# Fitting a minibinder to a restriction endonuclease domain

The starting design is an 82-residue minibinder that lays one strand alongside a strand of its target and rests a helix on the neighbouring sheet. The target is a restriction endonuclease domain-containing protein from Cyanobacteriota, possibly one domain of it.

Target sequence: MAITLTEAEQQAFAFLMQDLEIFPDCQQWFAILSSRFIKDWYVVEIGVVGLPDKWIVQVYDSGECDPNYTFSSPLFVEDTVALPQQIADLLTLERRTGGLR

Starting binder sequence: GKIIVIEVNIEDPNRPRRLYLYLDEDGEPEEEYDIEGLSNKEIIEKIKEIAKKYIDEEKVESFFSVFEGKPLRNEKFIFRER

Folding the sequences together gives this model.
């Protein structure tokens, strides 16, 4: 039985918050940017309000999330928003991963 | 787990227009590709081609559907495998 688009958004958000271990009081800084159904699954884009960073989570029509989500960010990001420490640390780590060291 | 990073350098006048592929290593690119003369659409297709070497084809297509109709910019894409 297939879930709805709204249910897929909720599943993706909950999964990401749990997987990134975001404190409950920091979760309000994250938002659904977009969602769509493609063939057999949902693709849900989640970001931090006011920032260009994104996570892309695929949700099967059963509601199960693919644990291998993708992170995307511009090569150059200036911090123009005061962020809770957990979120600032998370973004520093995610943006640094790979070849931009 | 694996980490696959693809960097796109398009609009830095001090750097050549290239794609860089990094695997979870010491920060040296595993592969580099010249993208001079390619359209934004051609660049996206090249990124997909590279990503598909490591990531399921349908997953790559679904991920890049988010970028349809958007201007391509200097960007880093991080794919993780567990």
């Amino acid at each position: 039985m297939a879930i709805t688009l709204t249910e897929a958004e909720q599943q993706a958000f909950a999964f990401l918050m749990q997987d990134l271990e975001i404190f409950p009081d920091c979760q309000q800084w994250f938002a659904i940017l977009s969602s769509r159904f493609i063939k057999d699954w949902y693709v849900v884009e989640i970001g931090v309000v006011g920032l260009p960073d994104k996570w892309i989570v695929q949700v099967y029509d059963s509601g199960e999330c693919d644990p291998n989500y993708t992170f995307s960010s511009p090569l150059f990001v200036e911090d123009t928003v005061a962020l809770p420490q957990q979120i600032a640390d998370l973004l520093t780590l995610e943006r640094r991963t790979g070849g931009l060291r | 787990g694996k980490i696959i990073v693809i960097e796109v350098n398009i609009e830095d006048p001090n750097r050549p227009r290239r794609l860089y592929l990094y695997l979870d290593e010491d920060g040296e690119p595993e592969e580099e590709y010249d993208i001079e003369g390619l359209s934004n659409k051609e660049i996206i297709e090249k990124i997909k081609e590279i990503a598909k070497k490591y990531i399921d084809e349908e997953k790559v297509e679904s991920f890049f559907s988010v970028f349809e109709g958007k201007p391509l910019r200097n960007e880093k894409f991080i794919f993780r495998e567990r």

All structures and binding outcomes here are computed predictions, not measurements.

In the binder's fourth strand and the loop before it, Asn74, Lys76 and Ile78 form backbone hydrogen bonds with target Leu75, Ser73 and Phe71. The binder's second helix covers target Trp41, Ile56, Gln58 and Thr70, with salt bridges nearby. Each trial makes one change to the baseline, the best design so far.

## The paired strand and the periphery

Following Ile78Val, the binder is predicted to bind the target about as strongly as before. The shorter side chain loses target Thr97 but keeps both the packing and the backbone hydrogen bond with target Phe71, suggesting that the extra methyl group contributes little. The baseline keeps isoleucine.

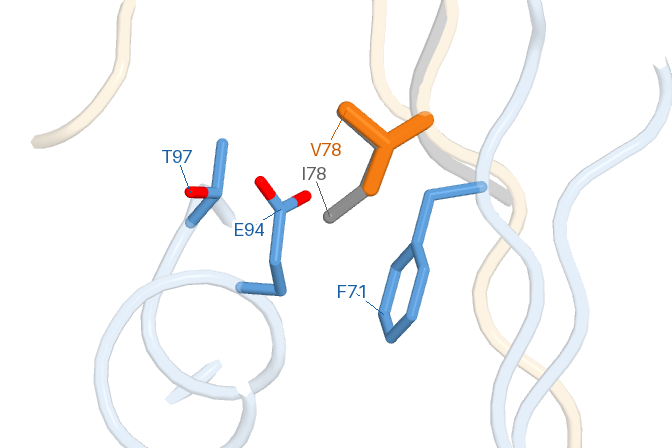
Ile78Val, with the old side chain in gray, the new one in orange, and target Phe71, Glu94 and Thr97 in blue. In every panel, a dashed line is a polar contact in that particular model; the discussion ignores those that don't recur across predictions.

Against the target, the Asp12Phe form performs on a par with the baseline in the model. In this binder loop, aspartate only grazes target Phe76, whereas phenylalanine rests against target Leu75. The new hydrophobic contact brings no evident advantage, and the change is dropped.

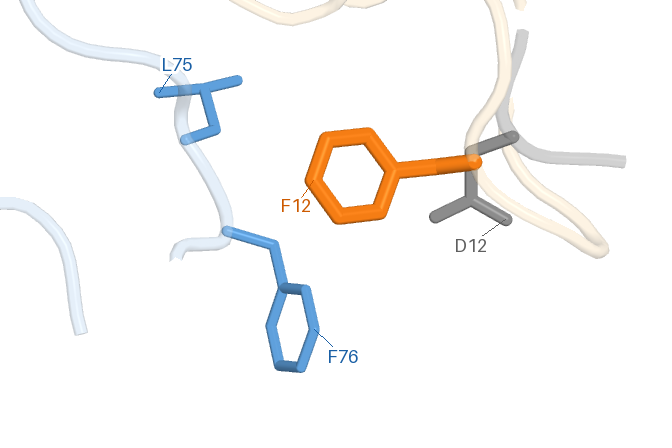
Asp12Phe beside target Leu75 and Phe76.

## The helix on the target sheet

Predicted affinity following Glu58Arg turns out essentially unchanged. Glutamate pairs with target Lys39 and touches target Trp41, while arginine pairs with target Asp40 instead. The target offers a partner for either charge, so one salt bridge may simply replace another. Glutamate stays.

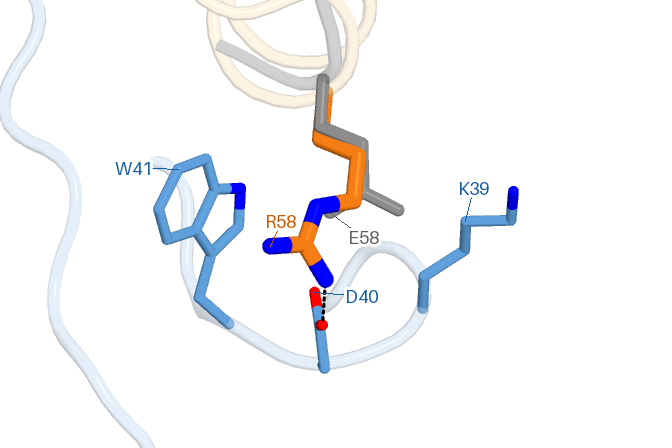
Glu58Arg near target Lys39, Asp40 and Trp41.

After Phe63Thr, the binder is expected to hold the target far more tightly than the baseline does. Threonine preserves the ring's contacts with target Ile56 and Thr70 and adds a hydrogen bond to target Gln58. Binder Ser62 now bonds to that glutamine too, and binder Lys59 meets target Trp41. A small polar side chain probably lets the helix seat better. This design becomes the baseline.

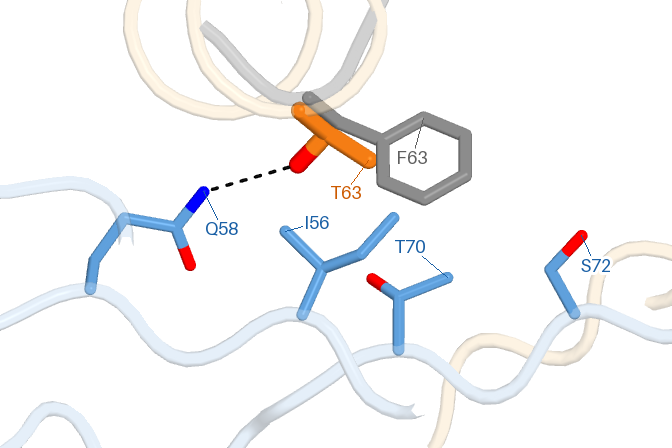
Phe63Thr among target Ile56, Gln58, Thr70 and Ser72.

Following Thr63Tyr, the binder is predicted to bind far more weakly. Tyrosine still touches target Ile56 and Thr70, but the hydrogen bond to target Gln58 disappears. Both aromatic residues fare much worse than threonine, suggesting that a hydroxyl helps here only on a compact side chain. Threonine is retained.

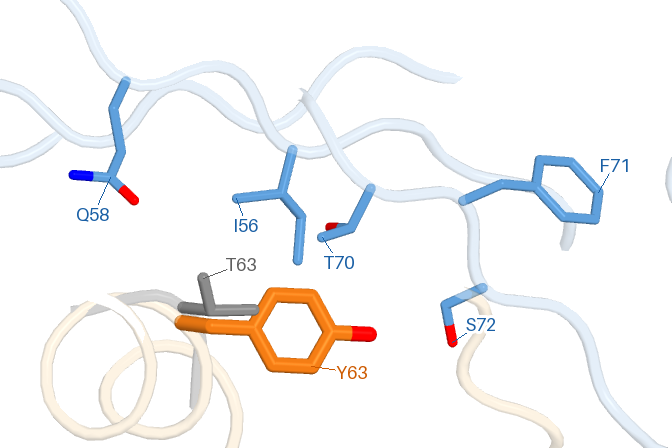
Thr63Tyr with target Ile56, Gln58 and Thr70.

## The entrance to the paired strand

The Asn74Tyr form performs worse than the baseline in the prediction. Tyrosine keeps contact with target Leu75 and also reaches target Phe76, but the backbone hydrogen bond to that leucine is lost. Asparagine readily adopts unusual backbone angles and may support the loop shape this bond needs. It stays.

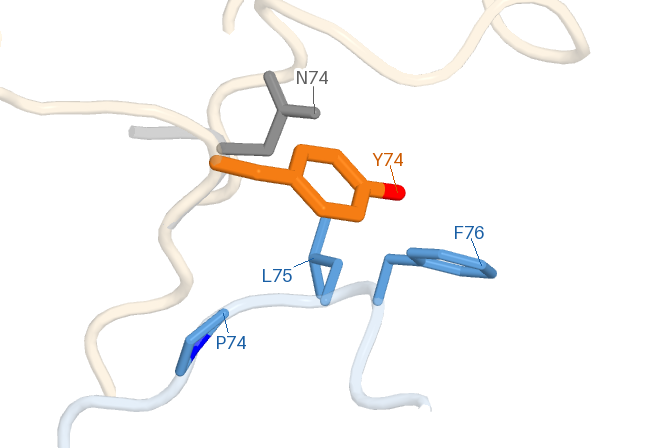
Asn74Tyr beside target Pro74, Leu75 and Phe76.

Computed affinity following Glu75Lys turns out lower. Glutamate hydrogen-bonds to target Ser72, whereas lysine only brushes the target from Ser72 to Leu75. A carboxylate can accept a hydrogen bond from serine and a charged amine cannot, which may explain the loss. The change is discarded.

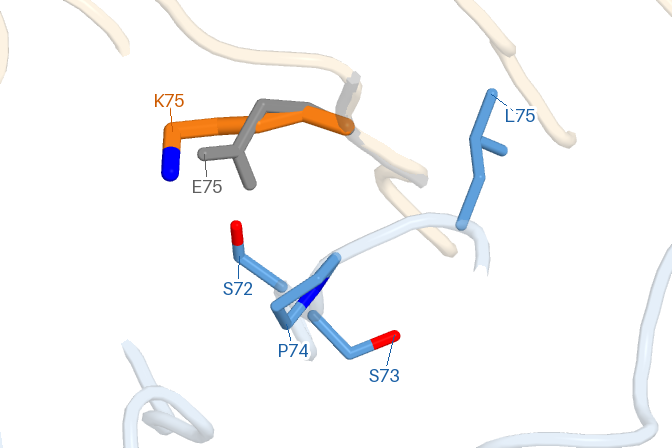
Glu75Lys opposite target Ser72, Ser73, Pro74 and Leu75.

## The far end of the helix

After Val66Glu, the modelled binder holds the target more loosely than the baseline does. Valine lies against target Arg36, Glu45 and Ile56. Glutamate gains a salt bridge to the arginine, but sits near the like charge of target Glu45 and gives up the isoleucine, as does binder Phe67. Repulsion and lost packing plausibly outweigh the new bridge, and valine remains.

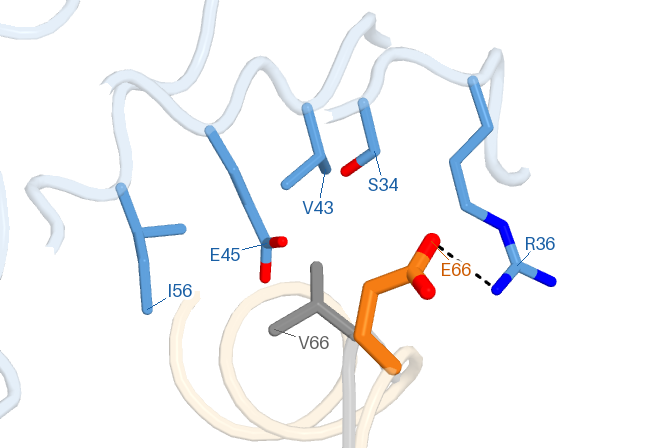
Val66Glu among target Arg36, Glu45 and Ile56.

## The strands beside the target's terminal helix

Following Arg80Phe, the binder is expected to bind far more weakly. Arginine on the fourth strand forms a salt bridge with target Glu94, which phenylalanine cannot replace. That loss may contribute, but the variant cannot be placed reliably on the target, so its contacts are unknown. Arginine is kept.

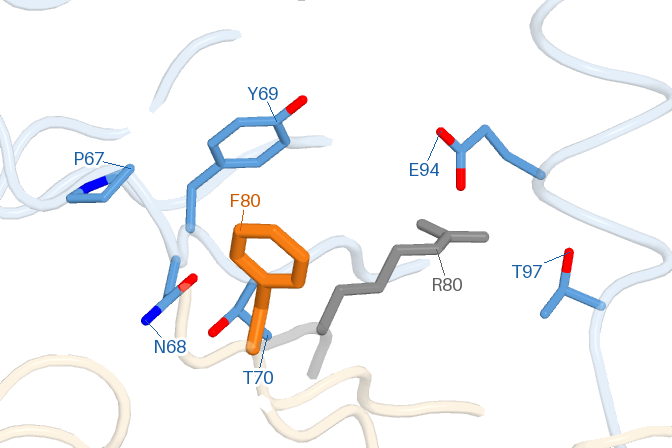
Arg80Phe, laid onto the earlier design's pose, near target Asn68, Tyr69, Glu94 and Thr97.

Against the target, the Ile3Lys form is predicted to perform on a par with the baseline. Both side chains reach from the binder's first strand to target Thr97, lysine presumably using its hydrocarbon stem. The baseline is unchanged.

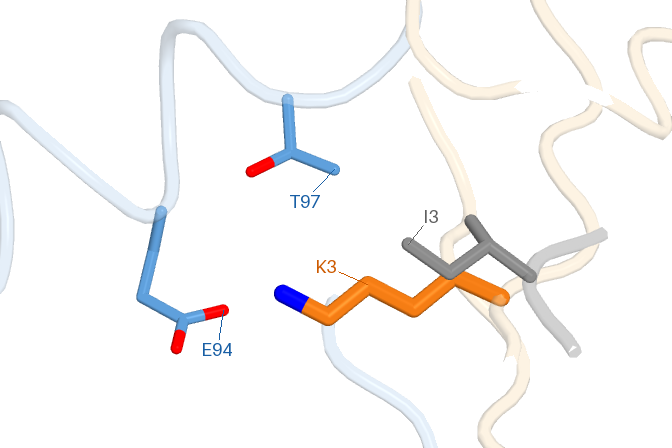
Ile3Lys near target Glu94 and Thr97.

Predicted affinity following Phe79Tyr turns out higher. The ring's contact shifts from target Thr70 to Asn68, which binder Glu81 now also touches. Further along the strand, binder Glu75 gains a hydrogen bond to the backbone of target Ser73, although a few packing contacts elsewhere lapse. The new hydroxyl shows no hydrogen bond to the target, so the benefit may come from a better-seated strand. Tyr79 joins Thr63 in the baseline.

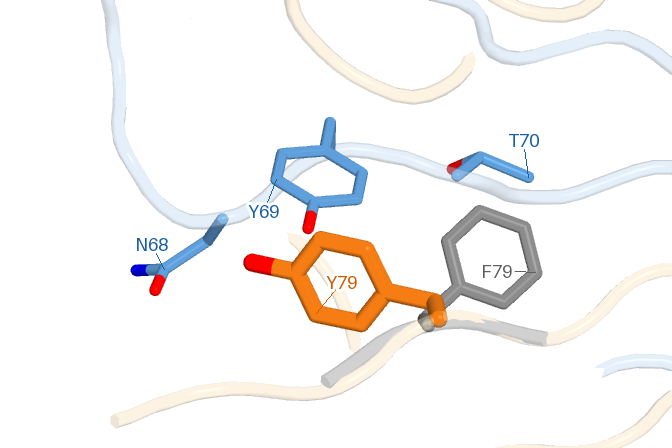
Phe79Tyr beside target Asn68, Tyr69 and Thr70.

## The middle of the helix

After Ser62Leu, the binder is computed to hold the target far more loosely than the baseline does. Serine hydrogen-bonds to target Trp41 and Gln58. Leucine touches both, along with target Ile38 and Val43, but bonds to neither. Its bulk may cover polar groups without satisfying them, and binder Glu75 also loses its hold on target Ser73. Serine stays.

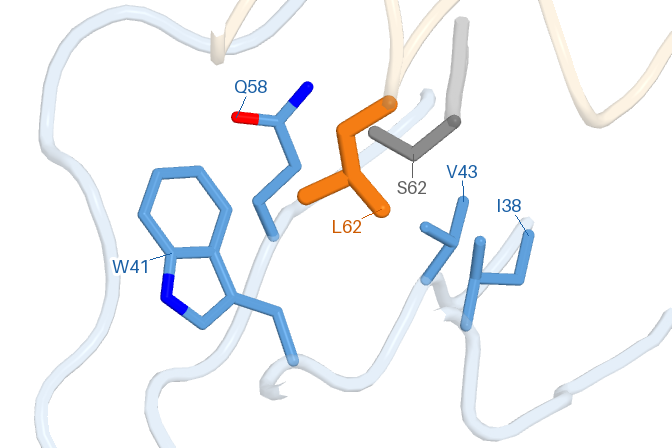
Ser62Leu among target Ile38, Trp41, Val43 and Gln58.

## The binder's sheet and flanking loops

Following Ile3Leu, the binder is predicted to bind about as strongly as before. Isoleucine now only skims target Thr97, and leucine restores fuller contact without evident gain. Together with the lysine trial, this suggests a tolerant position. The change is not carried forward.

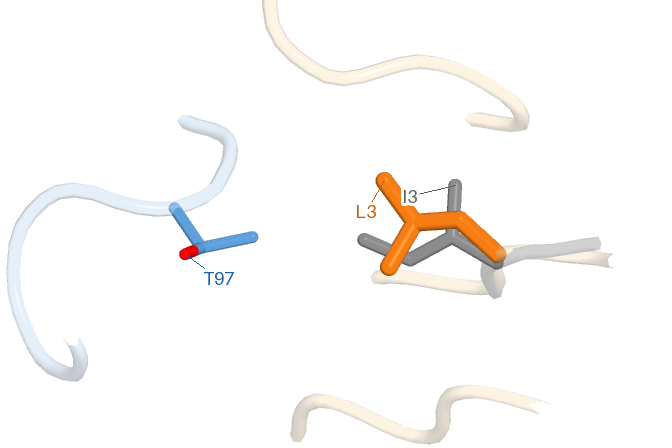
Ile3Leu beside target Thr97.

The Phe77Leu form performs far worse than the baseline in the model. Phenylalanine sits in the paired strand against target Ser72, while the leucine variant yields no dependable bound arrangement. That contact alone hardly explains so large a loss, though the ring may also brace the binder's own structure. Phenylalanine remains.

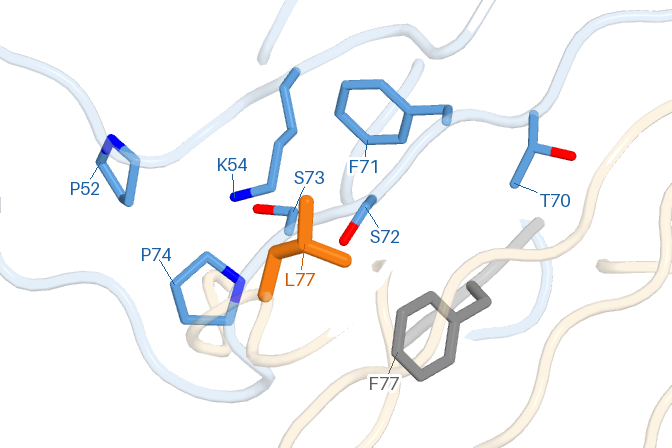
Phe77Leu, laid onto the earlier design's pose, near target Lys54, Thr70, Ser72 and Pro74.

Computed affinity following Asp26His turns out much the same. The loop aspartate has no lasting contact with the target, and histidine just reaches target Arg96 and Gly98. The salt bridge from binder Arg80 to target Glu94, not evident in the current baseline, reappears without a clear benefit. Aspartate is kept.

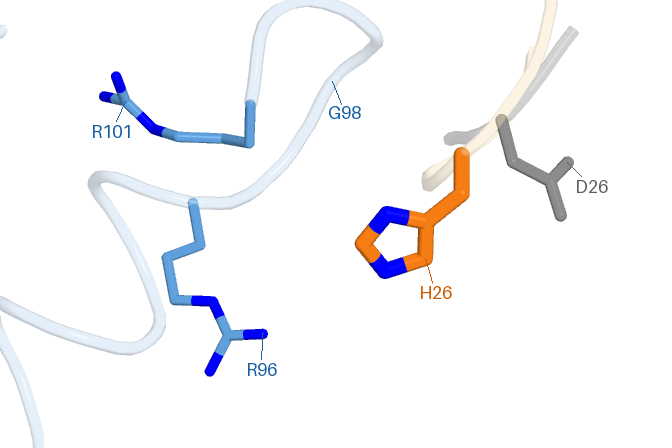
Asp26His near target Arg96, Gly98 and Arg101.

After Arg82Trp, the binder is expected to hold the target more loosely than the baseline does. Tryptophan at this terminal position keeps the backbone's hydrogen bond to target Asn68 and adds a bond to the backbone of target Pro67. However, arginine's packing against that proline and its salt bridge with target Asp19 are lost, apparently at greater cost. Arginine stays.

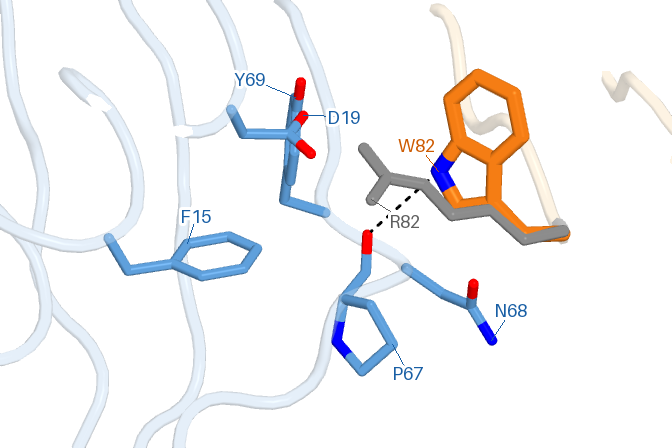
Arg82Trp with target Asp19, Pro67 and Asn68.

## The whole interface

The best design carries Phe63Thr and Phe79Tyr. It is predicted to bind far better than the starting design, and its interface is modelled with confidence.

Final binder sequence: GKIIVIEVNIEDPNRPRRLYLYLDEDGEPEEEYDIEGLSNKEIIEKIKEIAKKYIDEEKVESTFSVFEGKPLRNEKFIYRER

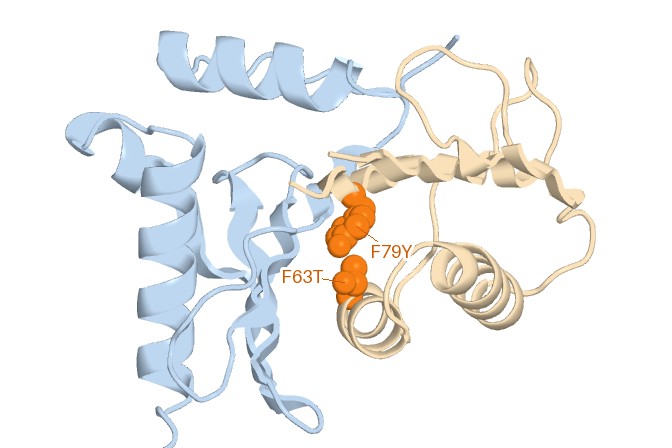
The final complex, with the target in pale blue, the binder in pale orange, and the changed side chains, Thr63 and Tyr79, as orange spheres.

The predictions favor a binder that pairs its backbone with the target from Phe71 to Leu75. On the binder, that stretch does best with asparagine at 74, a hydrogen-bond acceptor such as glutamate at 75, phenylalanine at 77 and tyrosine at 79. Arginines at 80 and 82 suit the target's acidic Glu94 and Asp19.

On the binder's helix, they favor small hydroxyl side chains at 62 and 63, both bonding to target Gln58, and a compact nonpolar residue at 66. Binder positions 3, 12, 26, 58 and 78 tolerate the changes tried. The predictions argue against bulk at 62 or 63, negative charge at 66, positive charge at 75, and trading a well-placed hydrogen bond or salt bridge for more hydrophobic surface.